# Designing a nanobody against an Actinoplanes C2H2-type domain-containing protein

Target sequence: MREAVVPYDCADCGHDATAAFGELLLHGRLHWSLSHACAAGPIEACGRDESPTGLRQALLDQCGTYHLRLLSGDHVRVMKVLRDRGTSLRDIPAAVAALRDPGLPGTEAELRLLATHLAAIGATVRLERPG

Starting nanobody, numbered sequentially like the target: EVQLAESGGGLVEPGGSLRLSCAASGRIFSILERGWGRQAPGKQRELVATINRDGSTNYVDSVKGRFTISRDNAKNTVYLQMNSLKPEDTAVYYCNAVILLRPSRAALSWGQGTQVTVSS

Structure prediction before any mutation:
């Protein structure tokens, strides 16, 4: 699991601390965590489904952008999967095109979740690592 | 840069109720989690209840069913409703916040505390 390191102002240990931000899949859902190892004990915040935008961007910047490629799958069913995960009707054609070539960009956890949903409708996909 | 102000502590008889409040102020980009901890005499501070950004809550076993954390996002205020209070609940109660000061800079803040005393 990859994590981004971000600055963290801790009331107990000072303004020069850091926290680790990560994403993972649990029970078919995206989970995120922000954790700080403090002398007074570990401090964590967490959530589900949608990562805070700036922390997500830090993860992309530090750990790289993954790409998910659609190798085969029914077009209408793929569109429904994208719609169900929140892609607007206006954006679906571009998202389907990106899935085919050069790959839909995202974090590893986001794309593994999408890959699970696409596999469930019989599609074949490939997750491509950054660089 | 962030200030947390607790209120609502006091002296109460066993079986009674109190409601604690904690307002957050200062420059806050986003709130990730709010919580309450407590520190009894001679013990370390323990986390009691938390409420995450998505509204999900967690409680330590000793207060489940008796304490309820809630919040008012418009007022940047978190509450702790404490019912069926016991002498063992006597402590200084601190609120906390895990926040983003900027899109990718986080912080943990604690308040100054409010005394809760449950007389036997």
């Amino acid at each position: 699991m990859r994590e981004a390191v971000v600055p963290y102002d801790c009331a107990d240990c000072g303004h020069d601390a850091t926290a680790a931000f990560g994403e993972l899949l649990l029970h078919g859902r995206l989970h995120w965590s922000l954790s700080h190892a403090c002398a007074a004990g570990p401090i964590e915040a967490c959530g589900r489904d949608e990562s805070p935008t700036g922390l997500r961007q830090a993860l992309l910047d530090q750990c790289g952008t993954y790409h998910l490629r659609l190798l085969s799958g029914d077009h209408v069913r793929v569109m429904k999967v994208l719609r169900d995960r929140g892609t607007s009707l206006r954006d679906i054609p571009a998202a389907v095109a990106a899935l085919r070539d050069p790959g839909l960009p995202g974090t590893e956890a986001e794309l593994r979740l999408l890959a699970t949903h696409l596999a469930a409708i019989g599609a074949t996909v490939r997750l491509e690592r950054p660089g | 840069e962030v200030q947390l102000a607790e209120s609502g502590g006091g002296l109460v008889e066993p079986g009674g109720s109190l409601r604690l409040s904690c307002a957050a102020s200062g420059r806050i980009f986003s709130i990730l989690e709010r919580g309450w901890g407590r520190q009894a005499p001679g013990k370390q501070r323990e986390l009691v209840a938390t409420i995450n950004r998505d509204g999900s809550t967690n409680y330590v076993d000793s207060v489940k069913g008796r304490f309820t954390i809630s919040r008012d996002n418009a007022k940047n205020t978190v509450y702790l409703q404490m019912n069926s209070l016991k002498p063992e609940d006597t402590a200084v109660y601190y609120c906390n916040a895990v926040i983003l000061l900027r899109p990718s800079r986080a912080a943990l803040s604690w308040g100054q505390g409010t005394q809760v005393t449950v007389s036997s």

All structures and binding effects here are predictions from modelled interfaces, not measurements.

## 1. L32N/L108F

What happens when the binder's L32 in CDR1 becomes polar and its L108 in CDR3 becomes aromatic?

Result: The mutant scores far below the parent sequence, here the starting design. In the parent, L32 rests against target W32, while L108 contacts target Y8 and I43 and forms backbone hydrogen bonds with D9 and A11. The mutant cannot be placed reliably, so lost hydrophobic contact and added bulk are only possible causes.

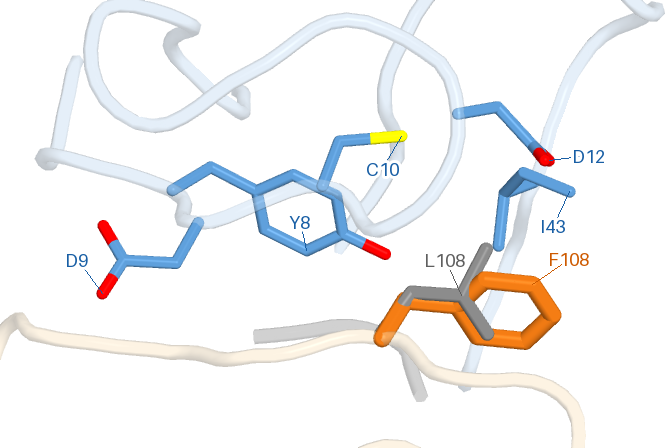
L108F is overlaid on the parent's pose, with the old side chain gray, the new one orange and target residues including Y8 and I43 blue. These views use one predicted model apiece and draw its polar contacts as dashes; some don't hold up in repeat predictions, and the text doesn't count them.

## 2. L32V/S104L

What about shortening binder L32 and putting leucine at CDR3 position 104?

Result: The modelled interface deteriorates sharply, leaving no dependable pose. The parent's S104 only grazes target V6, P7, G54, L55 and A58. Leucine may crowd that space, or valine may fall short of target W32.

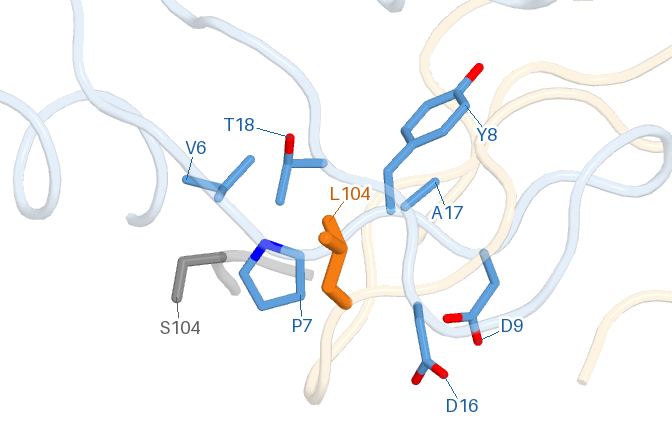
S104L is overlaid on the parent's pose near target V6, P7 and Y8.

## 3. N52M/A106K

How do longer side chains fare at binder positions 52 in CDR2 and 106 in CDR3?

Result: The pair is predicted to impair binding severely. Originally, N52 contacts target C46, and A106 lies against target Y8 while pairing its backbone with P7 and D9. Lysine could disrupt this close fit, but the mutant's position is too uncertain to tell.

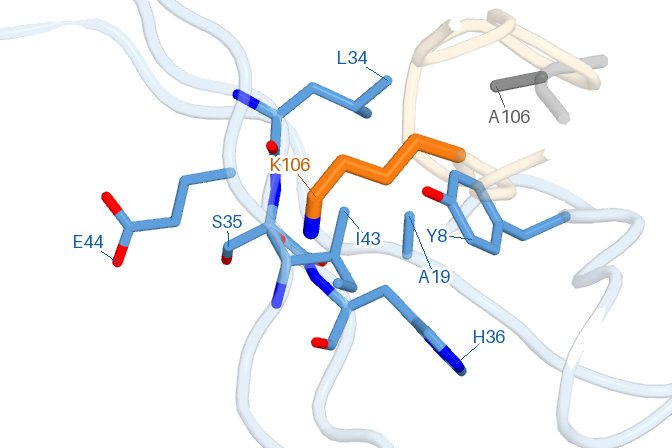
A106K is overlaid on the parent's pose near target Y8, L34 and I43.

## 4. S104T/L108N

What follows from threonine at binder position 104 and asparagine at 108?

Result: This mutant outperforms the parent in silico and becomes the new parent sequence. With its extra methyl group, T104 settles against target G54 in a helix. N108 retains leucine's contacts with target Y8 and I43, still bonds to the backbone of D9 and A11, and adds a hydrogen bond to Y8. Either edit could account for the gain.

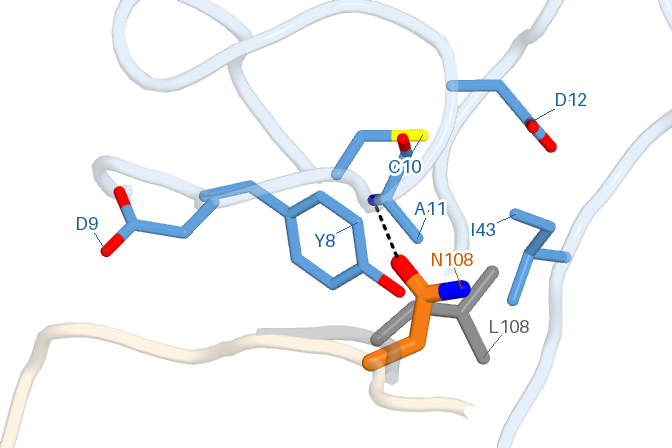
L108N is shown with target Y8, D9, A11 and I43.

## 5. A107K

What does a lysine do at binder position 107 in CDR3?

Result: It is expected to hurt binding badly. Both alanine and lysine lie against target D9, but no salt bridge appears despite the opposite charges. A long side chain may fit poorly within this backbone-paired stretch, although the contacts show no clear cause.

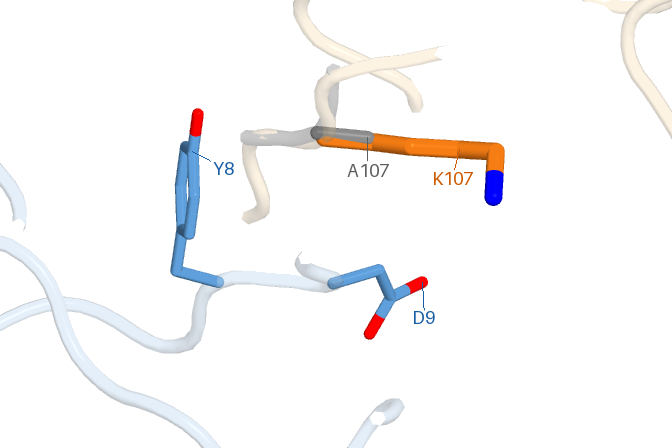
A107K is shown beside target Y8 and D9.

## 6. L101R

How does arginine compare with leucine at binder position 101 in CDR3?

Result: The mutant underperforms by a wide margin in silico. The parent's L101 only brushes target D9. Arginine could in principle pair with that acid, but no credible pose emerges, and the reason remains unclear.

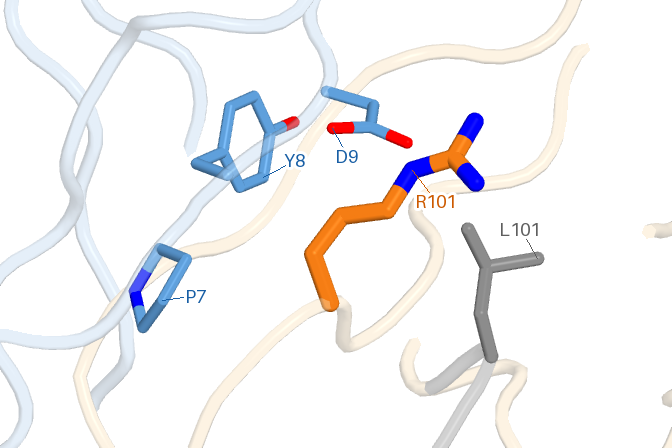
L101R is overlaid on the parent's pose near target P7, Y8 and D9.

## 7. L32V/V98T

What if valine at binder position 32 accompanies threonine at CDR3 position 98?

Result: Predicted binding falls steeply, and the pose is again unresolved. The parent's V98 touches target A45, and threonine would bring a hydroxyl to this nonpolar contact. L32V, facing target W32, also appears in mutant 2, making it a suspect, but it is never tested alone.

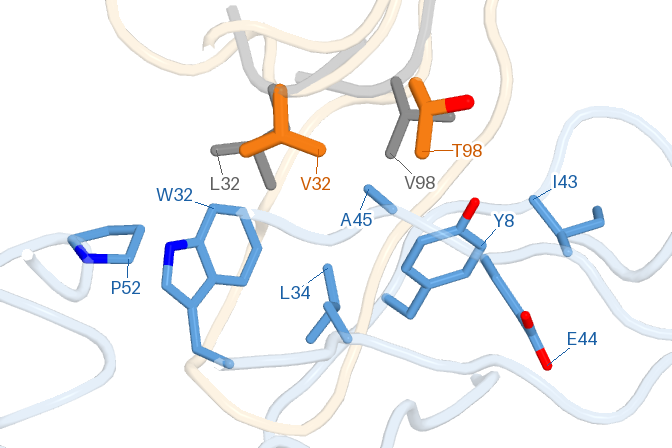
L32V/V98T is overlaid on the parent's pose near target W32, I43 and A45.

## 8. L101M

What changes with methionine at binder position 101?

Result: The mutant scores about level with the parent, which is retained. Methionine lies more fully against target D9 than leucine does, but nonpolar contact with an acid probably offers little.

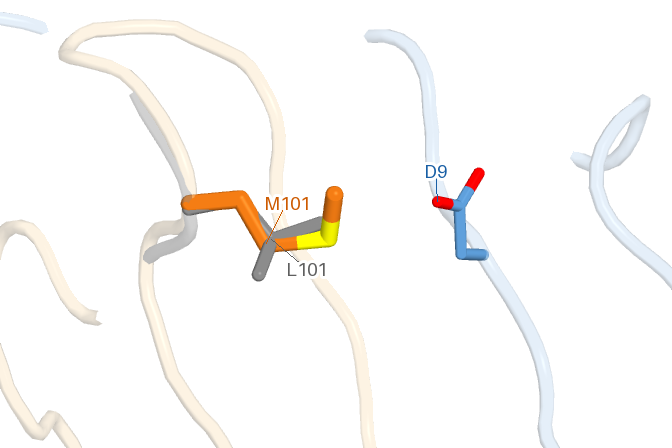
L101M is shown beside target D9.

## 9. A107G

What is the effect of removing the side chain at binder position 107?

Result: The modelled interface improves, and A107G joins the parent sequence. Alanine presses against target D9, whereas glycine only skims Y8 and D9. Taken with A107K, this suggests that extra room or backbone flexibility helps the neighboring binder residues fit the target strand.

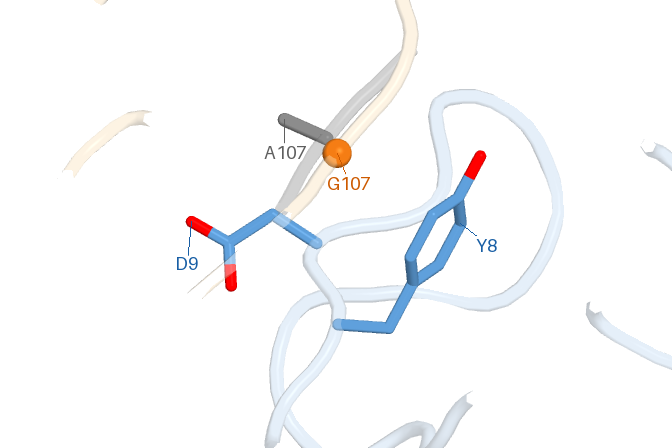
A107G is shown beside target Y8 and D9.

## 10. R53S/V98I/L101T/R102S

How does the binder respond to one CDR2 edit, R53S, combined with V98I/L101T/R102S in CDR3?

Result: The combination is predicted to improve binding, and all four edits carry forward. I98 keeps valine's contact with target A45 and also reaches I43, plausibly filling a hydrophobic patch better.

Elsewhere, contact thins. S53 gives up arginine's contact with target P52 and just grazes W32, T101 loosens the contact with target D9, and binder E33 leaves target A45. Neither residue at binder position 102 engages the target steadily. No single edit can take the credit.

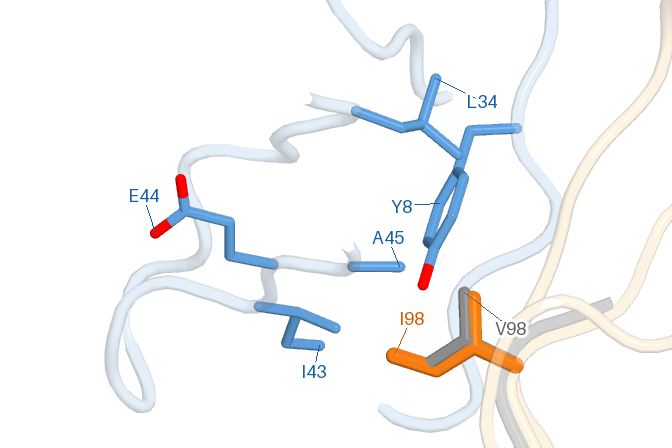
V98I is shown with target L34, I43 and A45.

## 11. L100N/T104R

What happens with asparagine at binder position 100 and arginine at 104, both in CDR3?

Result: The mutant scores well below the parent. N100 still meets target L55, but replaces a hydrophobic partner with a polar one. R104 exchanges threonine's contact with target G54 for Q57, A58 and a salt bridge to D61. The binder also shifts, so the new bridge may come at the expense of the overall fit.

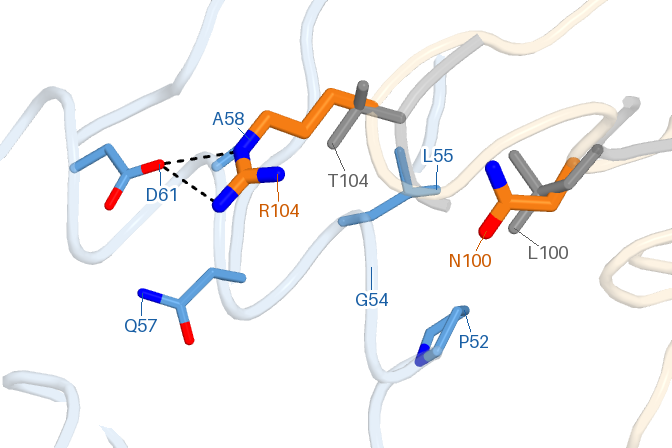
L100N/T104R is shown with target G54, L55, Q57, A58 and D61.

## 12. L100F

How does an aromatic ring fare at binder position 100?

Result: This edit is expected to hurt binding greatly. Phenylalanine contacts target L55 as leucine does, but binder T104 loses target G54, while binder R105 gains packing against target D9. The larger ring may nudge CDR3 away from the helix.

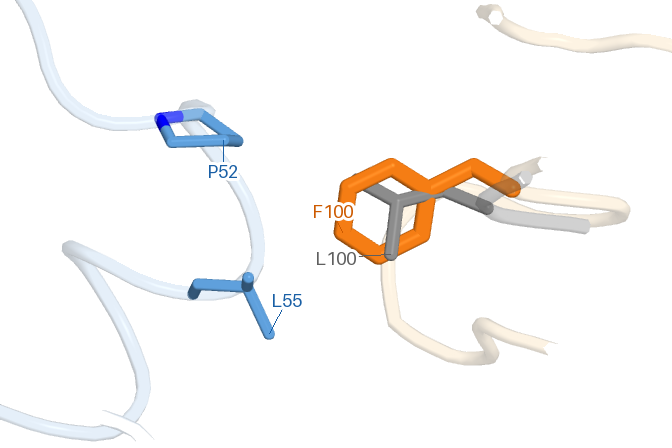
L100F is shown with target P52 and L55.

## 13. R105I/N108Y

What comes of isoleucine at binder position 105 and tyrosine at 108?

Result: The modelled interface deteriorates markedly. I105 preserves arginine's contact with target P7 but loses the salt bridge to D9 and the hydrogen bond to H15's backbone. Y108 contacts target Y8, C10 and I43 and keeps backbone pairing, yet lacks asparagine's hydrogen bond to Y8. The added packing apparently cannot replace these polar interactions.

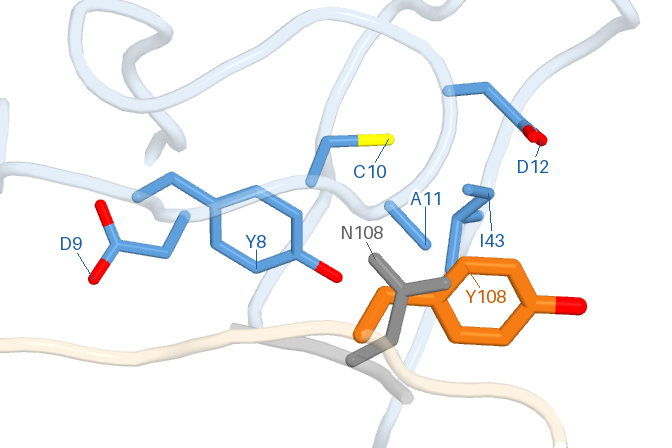
N108Y is shown with target Y8, C10 and I43.

## 14. N52Q/R105H

What about glutamine at binder position 52 with histidine at 105?

Result: Predicted binding is essentially unchanged, and the parent stays. Where N52 hardly reaches target C46, Q52 rests against it and hydrogen-bonds to its backbone. H105 contacts target P7 and D9, trading the salt bridge for a hydrogen bond to D9 and losing H15. Both edits may be neutral, or their effects may cancel.

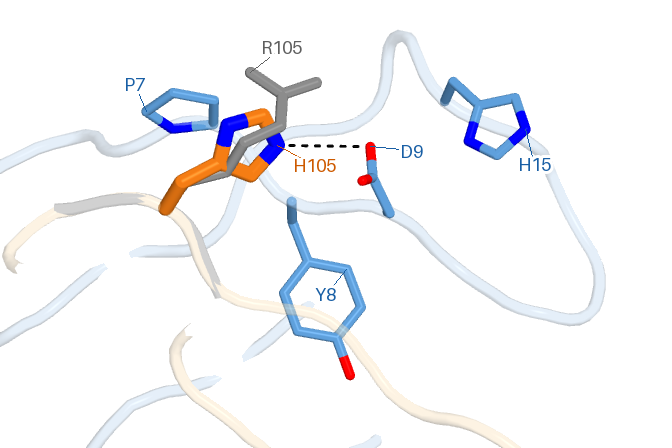
R105H is shown with target P7, D9 and H15.

## 15. N52F/L100I/T101H/N108V

How does the binder fare with N52F in CDR2 and L100I/T101H/N108V in CDR3?

Result: It underperforms heavily in silico. F52 makes fuller contact with target C46, I100 reaches target P52 as well as L55, and H101 hydrogen-bonds to target D9. Binder E33, R45 and R105 also gain interactions with target A45, D12 and D9, respectively.

V108 contacts target Y8, C10 and I43 and stays paired with D9, but loses the hydrogen bonds to Y8 and A11. That loss may matter, though the contacts cannot assign blame among these edits.

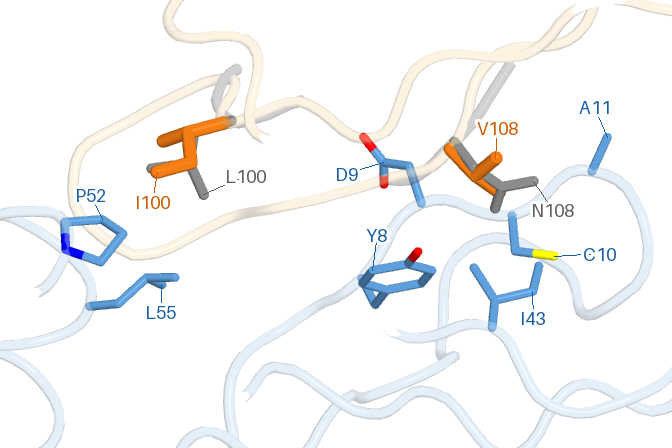
L100I/N108V is shown with target Y8, A11, I43, P52 and L55.

## What the target favors

The best design is mutant 10, carrying R53S/V98I/L101T/R102S/S104T/A107G/N108 in place of the starting residues, with N108 coming from L108N. It scores far above the start and has a confidently predicted interface.

Final sequence: EVQLAESGGGLVEPGGSLRLSCAASGRIFSILERGWGRQAPGKQRELVATINSDGSTNYVDSVKGRFTISRDNAKNTVYLQMNSLKPEDTAVYYCNAIILTSPTRAGNSWGQGTQVTVSS

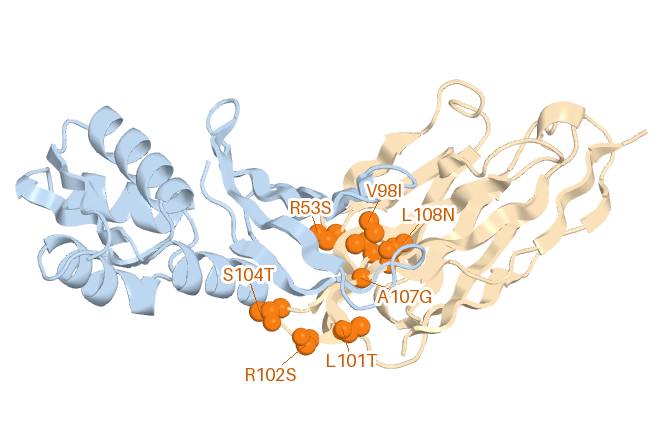
The final complex shows the target in pale blue, the binder in pale orange and side chains that differ from the start as orange spheres.

The predictions favor a CDR3 that pairs its backbone with the target's P7–D9 strand through binder A106 and N108, with glycine between them. Asparagine at 108 also hydrogen-bonds to target Y8 and A11. Binder position 105 appears to suit a hydrogen-bond donor for target D9: arginine, or perhaps histidine, tested only alongside N52Q.

Around this strand, the models favor moderately sized side chains: binder L32 on target W32, I98 on target I43 and A45, L100 on target L55, and T104 on target G54. Binder D54 supplies a salt bridge to target R48, though it is never varied.

The clearest edits to avoid are L100F, L101R and A107K, each predicted to impair binding on its own. Replacing binder L32 or N108, or placing long side chains at 104 or 106, also looks unfavorable, but only in combination with other edits. In these models, extra contacts and nearby opposite charges do not guarantee a better fit.